# A minibinder against a Pseudomonadota glyoxalase superfamily protein

The target is a Glyoxalase/Bleomycin resistance protein/Dioxygenase superfamily protein from Pseudomonadota.

Target sequence: MACQRKKNGMSKDENPLVPDVVALRPFVPAKDFETSLRFFVDLGFRAYRLGDLLASMHIGPFAFLLQGRPNDDERFATNFMMHMLVDDIDAWWSRIASLDLSERYGVKAPSAPALQPWGLVVTYVWDPSGVLWHIAKKPTDSDN

Starting binder sequence: NPVDYDPAIMGELMEIVFAHIERYQAFLRENPDSPYAEEAREYLEQYQDDLYEAIVAAGDEDRLNRHRAVVKRSR

Here is the predicted structure of the unmutated complex.
Amino acid sequence: MACQRKKNGMSKDENPLVPDVVALRPFVPAKDFETSLRFFVDLGFRAYRLGDLLASMHIGPFAFLLQGRPNDDERFATNFMMHMLVDDIDAWWSRIASLDLSERYGVKAPSAPALQPWGLVVTYVWDPSGVLWHIAKKPTDSDN
Amino acid sequence: NPVDYDPAIMGELMEIVFAHIERYQAFLRENPDSPYAEEAREYLEQYQDDLYEAIVAAGDEDRLNRHRAVVKRSR
């Protein structure tokens, strides 16, 4: 009988000394919480908001925590990058381009998909707090 | 501004905010002369107010009692 307790992290190769992890979520800074929340909702995240300083931002099974104001350290915000691997980068680029993010949010204009030296096709998106998002094409058999 | 609601996620956020309040309270106790003390008081008050509203909206009597105790320590 198959063990129903086995999930993604319960394979034979799992290190038994590592306790289970339920979720792994970065805190993403927001210099202006309302502006950042709108920005990510426009991109397609679902927001679960607690007040004016904290939200859980969800897309598919993935999430991050949007945290306002306590992250005024420019070094923290300007040195932070996020990486989002997607199946259909052309559809993502069409969505991003249609949002007029530079005009609406005053961010640097998103970069159209381009092959990078490390082998991935990437669209660059700057969020309102200066975090750089790589939206990268998931490799497929057709790419080879 | 569309915002969703999920009781389990909200409970997790409430616990994070309780921890933030504790850190700001400790910072203010240990660093009363810090140039950042006024900013810290503003964040503390905002977190306390936001947490209260979320707890009341959830009807969570146990967290309401904790929040009342935590606010008393801010005095």

Every structure and every effect on binding described here is a computed prediction, not a measurement.

## The two helices and the N-terminal loop

The first variant is p.Ile16Leu, in helix 1 of the binder, where the isoleucine sits against target Phe27, Leu54 and Leu65. It underperforms in silico and cannot be placed reliably on the target. The two side chains are alike in size and hydrophobicity, so this patch probably prefers the β-branched shape of isoleucine.

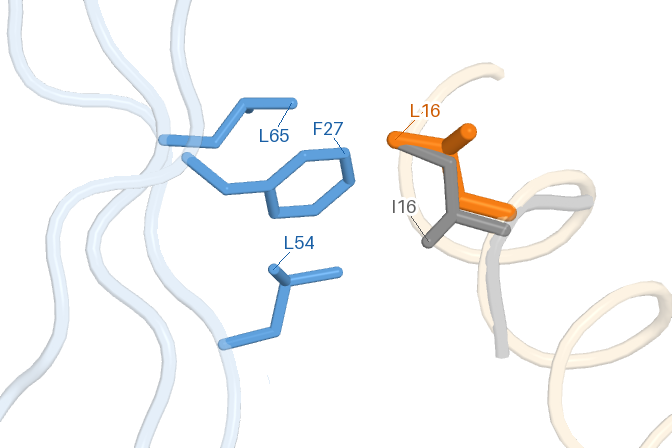
The p.Ile16Leu change, with the old side chain in gray, the new one in orange, and target Phe27, Leu54 and Leu65 in blue. The close-ups each come from a single predicted structure, whose polar contacts are dashed; the text goes by what most predictions agree on, which may be fewer bonds.

In p.Asp4Met/p.Asp50Met, two binder carboxylates are replaced. Asp4, in the N-terminal loop, forms a salt bridge with target Arg46, a main-chain hydrogen bond with Ala47 and a contact with Tyr48. Asp50, in helix 2, touches target Gly51 and hydrogen-bonds to the backbone of Asp52, close to that residue's negative charge.

The pair is computed to be unfavorable. Met4 keeps the main-chain bond and lies against target Arg46 and Tyr48, Met50 meets target Leu50, Gly51 and Leu53, and binder Tyr43 gains a hydrogen bond to target Asn71. These contacts apparently do not repay the lost polar interactions.

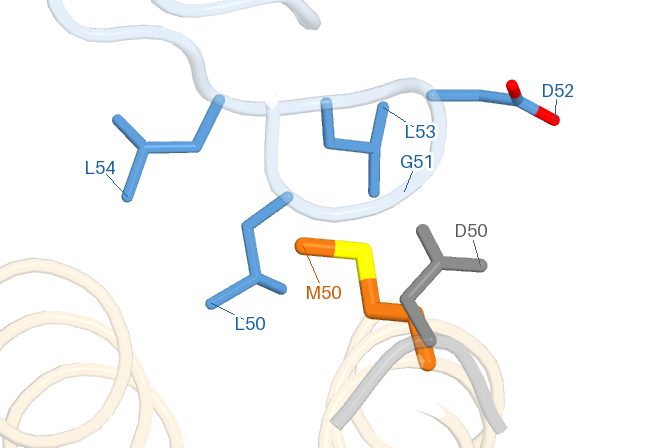
The p.Asp50Met change beside target Leu50, Gly51, Asp52 and Leu53.

Next, p.Ile9Gln/p.Tyr47Ile alters both helices: Ile9 rests on target Tyr48 and His58, and Tyr47 on target Leu53. This is a much poorer predicted binder, with no dependable binding mode. Either making a hydrophobic contact polar or removing an aromatic ring could be responsible.

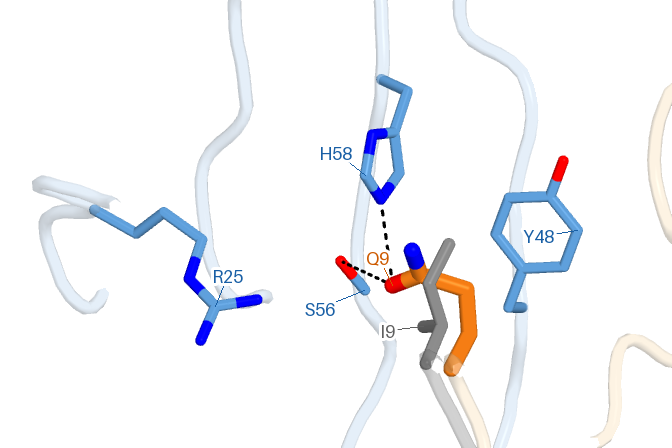
The p.Ile9Gln change with target Arg25, Tyr48, Ser56 and His58.

The variant p.Tyr47Trp/p.Ala54Leu enlarges two helix 2 residues, which contact target Leu53 and Leu50 respectively. It is predicted to be very harmful, and the binder's position becomes uncertain. The extra bulk may crowd this face of the helix, at one site or both.

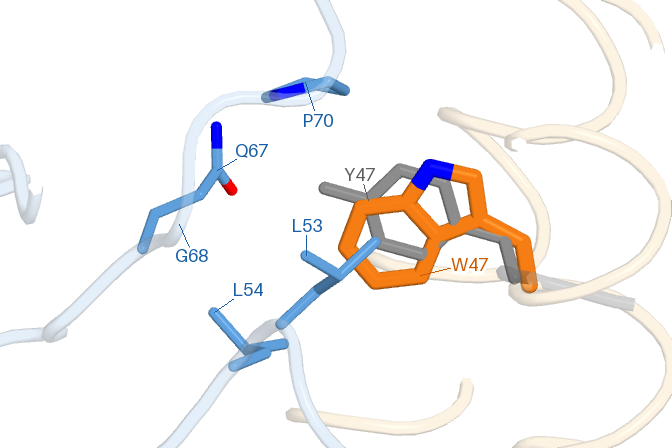
The p.Tyr47Trp change near target Leu53, Leu54, Gln67 and Pro70.

Back in helix 1, p.Met10Gln/p.Ile16Met replaces the methionine lying on target Arg49 and Leu50 and the isoleucine on target Phe27, Leu54 and Leu65. The variant underperforms the parent sequence in silico. Gln10 trades its packing for a hydrogen bond to the backbone of target Arg49, and Met16 retains only target Leu65. Binder Glu42 picks up target Pro70 and Asn71, while binder His20 loses its bond to target Gln67. Thinner hydrophobic packing is the likely cost.

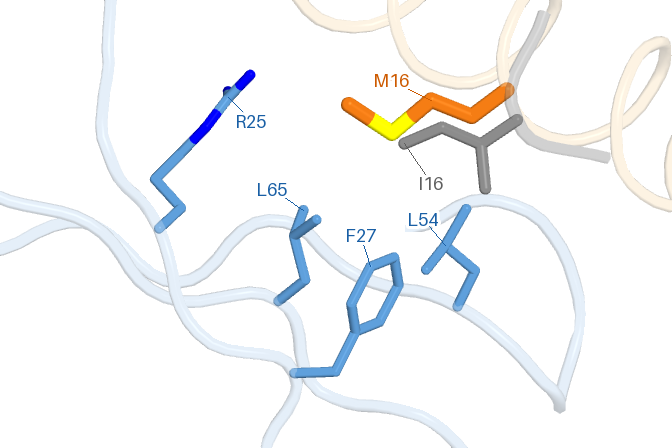
The p.Ile16Met change among target Phe27, Leu54 and Leu65.

With p.Asp6Val/p.Ala54Gly, the changes fall on a loop aspartate touching target Tyr48 and the alanine against target Leu50. The combination is computed to be strongly unfavorable, and no trustworthy complex emerges. Glycine removes a methyl group and tends to loosen helices, while Asp6 may stabilize the start of helix 1, so either change could contribute.

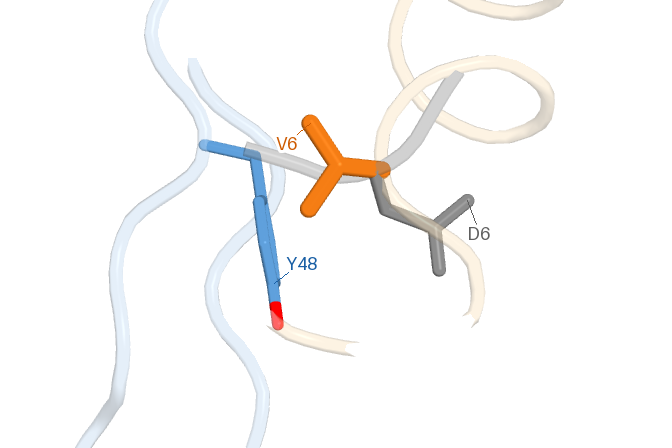
The p.Asp6Val change next to target Tyr48.

The changes in p.Tyr47Leu/p.Leu51His lie a turn apart on helix 2, where Tyr47 leans on target Leu53 and Leu51 only grazes target Leu50. The result is a poorer predicted binder. Leu47 still meets target Leu53 and His51 remains marginal, so the contacts do not explain the loss.

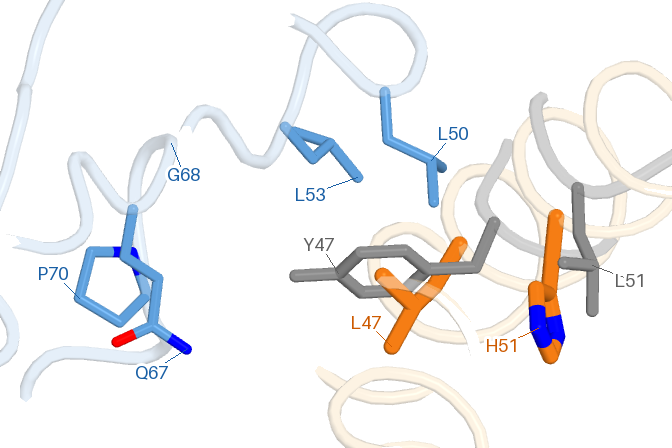
The p.Tyr47Leu/p.Leu51His changes with target Leu50, Leu53 and Gln67.

## The polar rim and the hydrophobic center

The single change p.Glu39Ser affects a helix 2 glutamate that brushes target Asp72. It outperforms the parent sequence in silico and is carried forward. Ser39 makes only a glancing contact with target Asn71, so the benefit may come from removing a negative charge near an acidic target residue.

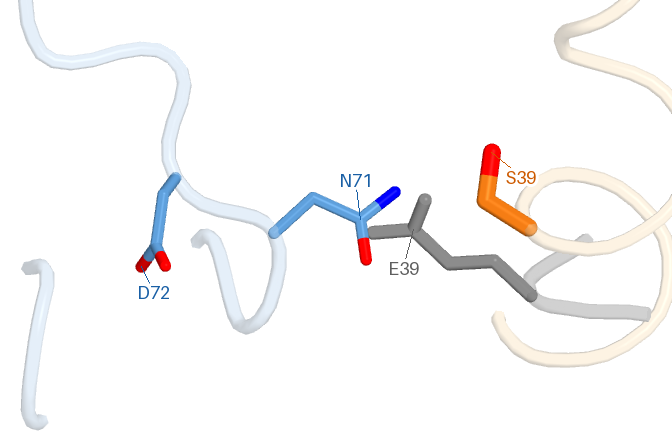
The p.Glu39Ser change beside target Asn71 and Asp72.

In the N-terminal loop, p.Asp4Pro/p.Tyr5Trp replaces the aspartate that engages target Arg46, Ala47 and Tyr48, and a tyrosine that skims target Tyr48. This is predicted to be harmful. Pro4 hardly reaches target Arg46, and Trp5 finds no consistent partner. Binder Pro2 and Met10 lose their packing with target Val41 and Arg49 respectively, though binder Tyr47 gains a hydrogen bond to target Gln67. Proline has neither a charge nor a backbone NH, which plausibly unfastens the loop.

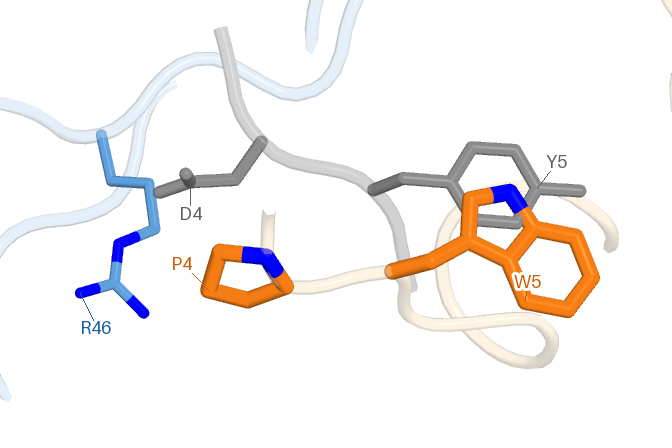
The p.Asp4Pro/p.Tyr5Trp changes near target Arg46, with the old binder superimposed on the new pose.

At the center, p.Leu13Tyr/p.Ile16Leu alters Leu13, which nestles among target Leu50, Leu54 and Ser56, along with Ile16 on the neighboring Phe27 patch of the target. The variant underperforms badly in silico and has no well-defined placement. Tyrosine may be too large here, but p.Ile16Leu is unfavorable alone and probably shares the blame.

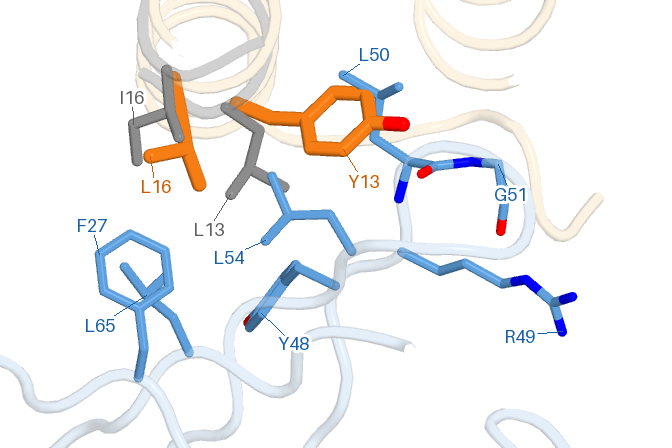
The p.Leu13Tyr/p.Ile16Leu variant superimposed on the earlier design's pose, with target Phe27, Leu50, Leu54 and Leu65.

## Around target Gln67 and Arg25

In p.His20Glu/p.Glu42Ala, the helix 1 histidine being replaced touches target Phe27 and hydrogen-bonds to Gln67, whereas binder Glu42 in helix 2 has no stable partner on the target. The pair is computed to be favorable, and both changes join the parent sequence. Glu20 keeps the bond to target Gln67 without the Phe27 contact, and binder Tyr47 now bonds to that glutamine too. This shared polar anchor may explain the gain, although neither change can be credited alone.

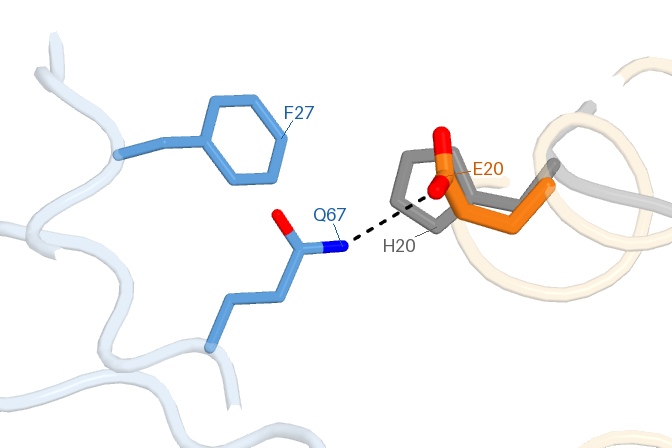
The p.His20Glu change with target Phe27 and Gln67.

Then p.Tyr47Val shortens the tyrosine that now contacts both target Leu53 and Gln67. It gives a far poorer predicted binder. Val47 scarcely reaches target Leu53 and cannot make the hydrogen bond. Binder Ile16 and Tyr43 lose target Leu54 and Pro70 respectively, while binder Glu20 and Tyr24 form new polar links to target Arg69. These scattered shifts suggest that Tyr47 helps seat both helices, consistent with its earlier replacements.

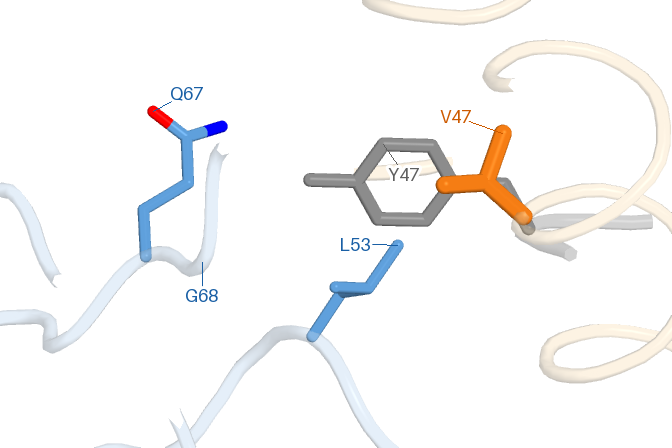
The p.Tyr47Val change beside target Leu53, Gln67 and Gly68.

The change p.Glu12Arg reverses the charge of a helix 1 residue that forms a salt bridge with target Arg25. It is predicted to be very harmful. Arg12 lies near the same target arginine, so an attraction has most likely become a repulsion.

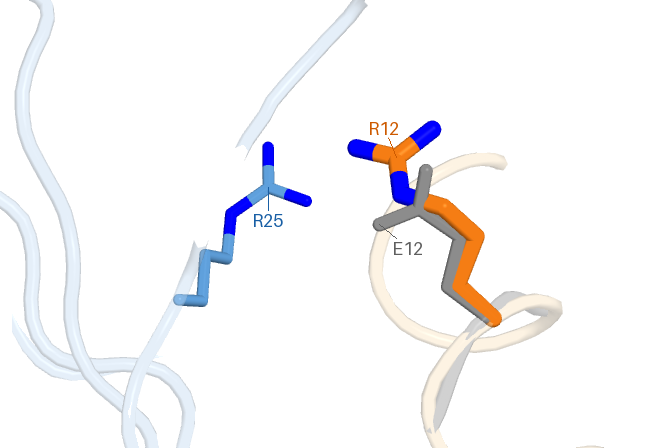
The p.Glu12Arg change next to target Arg25.

The variant p.Glu12Tyr/p.Tyr47Arg revisits both the glutamate paired with target Arg25 and the tyrosine at target Leu53 and Gln67. In silico it underperforms by a wide margin, leaving the binding mode unresolved. A neutral residue at 12 cannot form the salt bridge, and a flexible arginine at 47 is probably a poor substitute for the ring.

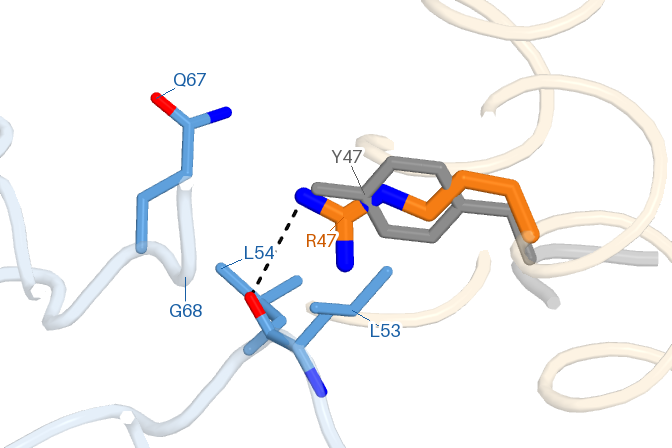
The p.Tyr47Arg change with target Leu53, Leu54 and Gln67.

## The N-terminus and the flanks of the helices

Two peripheral residues change in p.Pro2Asp/p.Tyr36Arg: Pro2 in the loop lightly touches target Val41, and Tyr36 in helix 2 just reaches target Asp72. This is a better predicted binder and becomes the parent sequence. Asp2 grazes target Val41 and Ala47, and Arg36 sits near the like charge of target Arg75. These contacts do not account for the improvement.

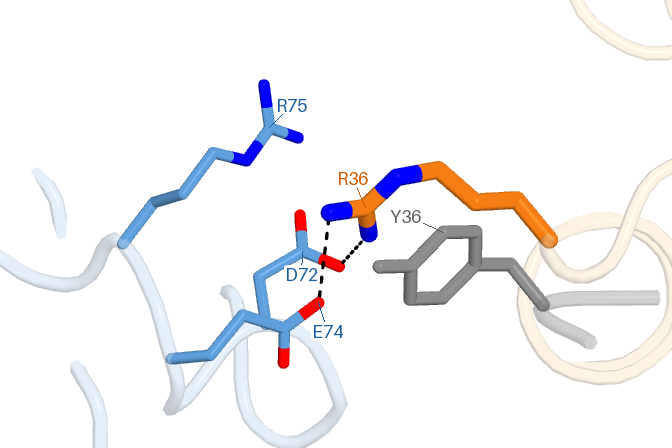
The p.Tyr36Arg change near target Asp72, Glu74 and Arg75.

Aromatic rings enter the loop with p.Asn1Phe/p.Asp6Trp, where Asn1 brushes target Val41 and Asp6 rests on target Tyr48. The effect is computed to be strongly unfavorable. Phe1 skims target Arg46, Trp6 stays on target Tyr48, and binder Tyr5 gains contacts with target Tyr48 and His58. However, binder Asp4 loses both its salt bridge and its main-chain bond, suggesting that the bulkier loop rearranges at the expense of its anchor.

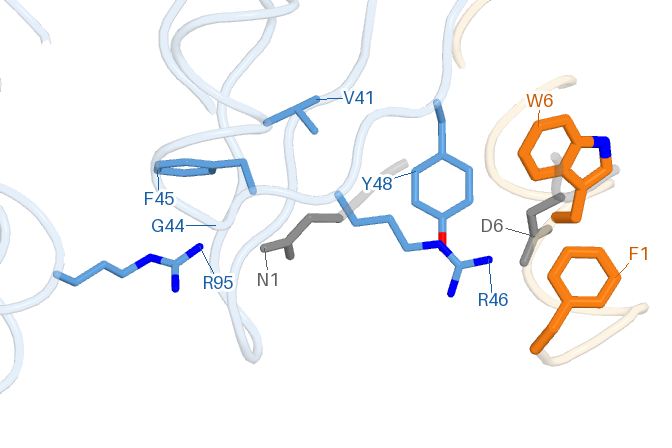
The p.Asn1Phe/p.Asp6Trp changes with target Val41, Arg46 and Tyr48.

In p.Val17Ala/p.Pro35Glu, the helix 1 valine contacts target Leu50, while the proline, in the loop between the helices, makes no lasting target contact. The pair is predicted to be harmless but no improvement, and is not kept. Ala17 only lightly touches target Leu50 and Leu54, hinting that full packing here is dispensable, unless Glu35 compensates.

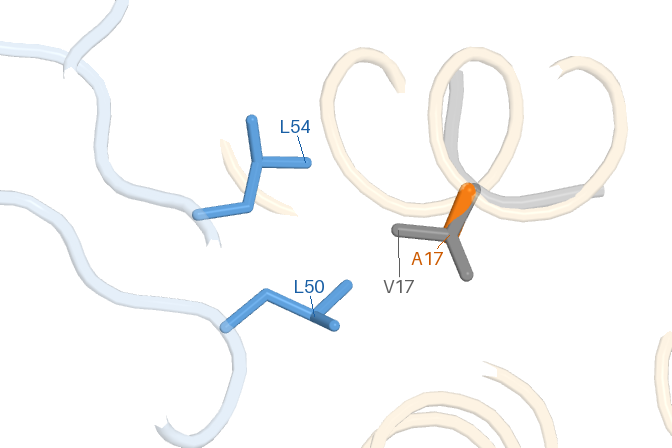
The p.Val17Ala change beside target Leu50 and Leu54.

The change p.Arg23Lys swaps basic residues at a helix 1 position with no persistent target contact. It is computed to be about neutral, and the parent sequence stands. Binder Asp2 gains packing with target Val41, and binder Tyr43 loses it with target Arg69. Lys23 keeps the charge and also stays off the target, which probably explains the indifference.

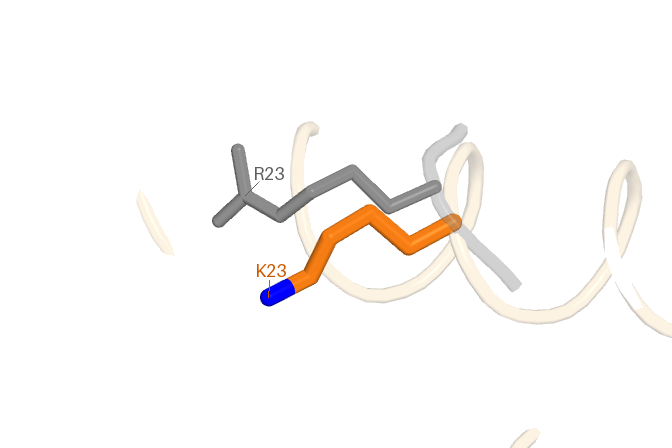
The p.Arg23Lys change, with no target residue near enough to draw.

## The interface as a whole

The best design carries p.Pro2Asp/p.His20Glu/p.Tyr36Arg/p.Glu39Ser/p.Glu42Ala. It is a far better predicted binder than the starting sequence, and its interface is modelled with confidence.

Final binder sequence: NDVDYDPAIMGELMEIVFAEIERYQAFLRENPDSPRAESARAYLEQYQDDLYEAIVAAGDEDRLNRHRAVVKRSR

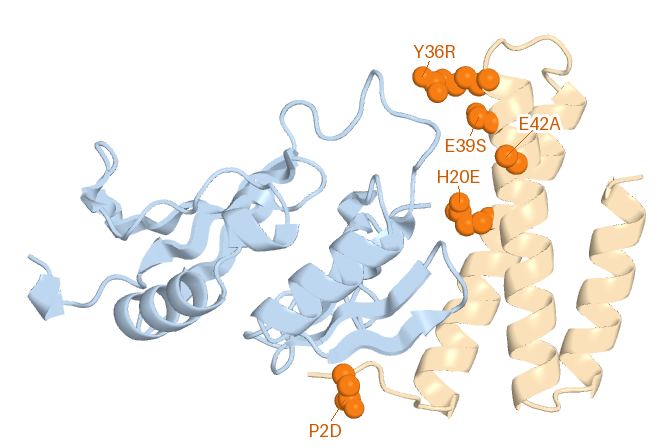
The final complex, with the target in pale blue, the binder in pale orange, and side chains that differ from the start as orange spheres.

The predictions favor an aliphatic face on helix 1, with binder Ile9, Met10, Leu13 and Ile16 covering the target strands that bear Phe27, Tyr48, Leu50, Leu54 and Leu65. Shape appears to matter, since even leucine falls short at 16. On helix 2, they favor tyrosine at 47, with its ring on target Leu53 and a hydrogen bond to target Gln67. Alanine seems to suit binder position 54, although the evidence there, as at 9, 10 and 13, comes only from paired changes.

Around this center, the favored design has acidic side chains at binder positions 4 and 12, facing target Arg46 and Arg25, and a hydrogen-bonding residue at 20 for target Gln67. The rim offers room for adjustment, most clearly a small neutral serine in place of glutamate at binder position 39. The predictions argue against a positive charge at 12, a small side chain at 47, polar or bulky replacements in the hydrophobic center, and loop changes that pull binder Asp4 away from target Arg46 and Ala47.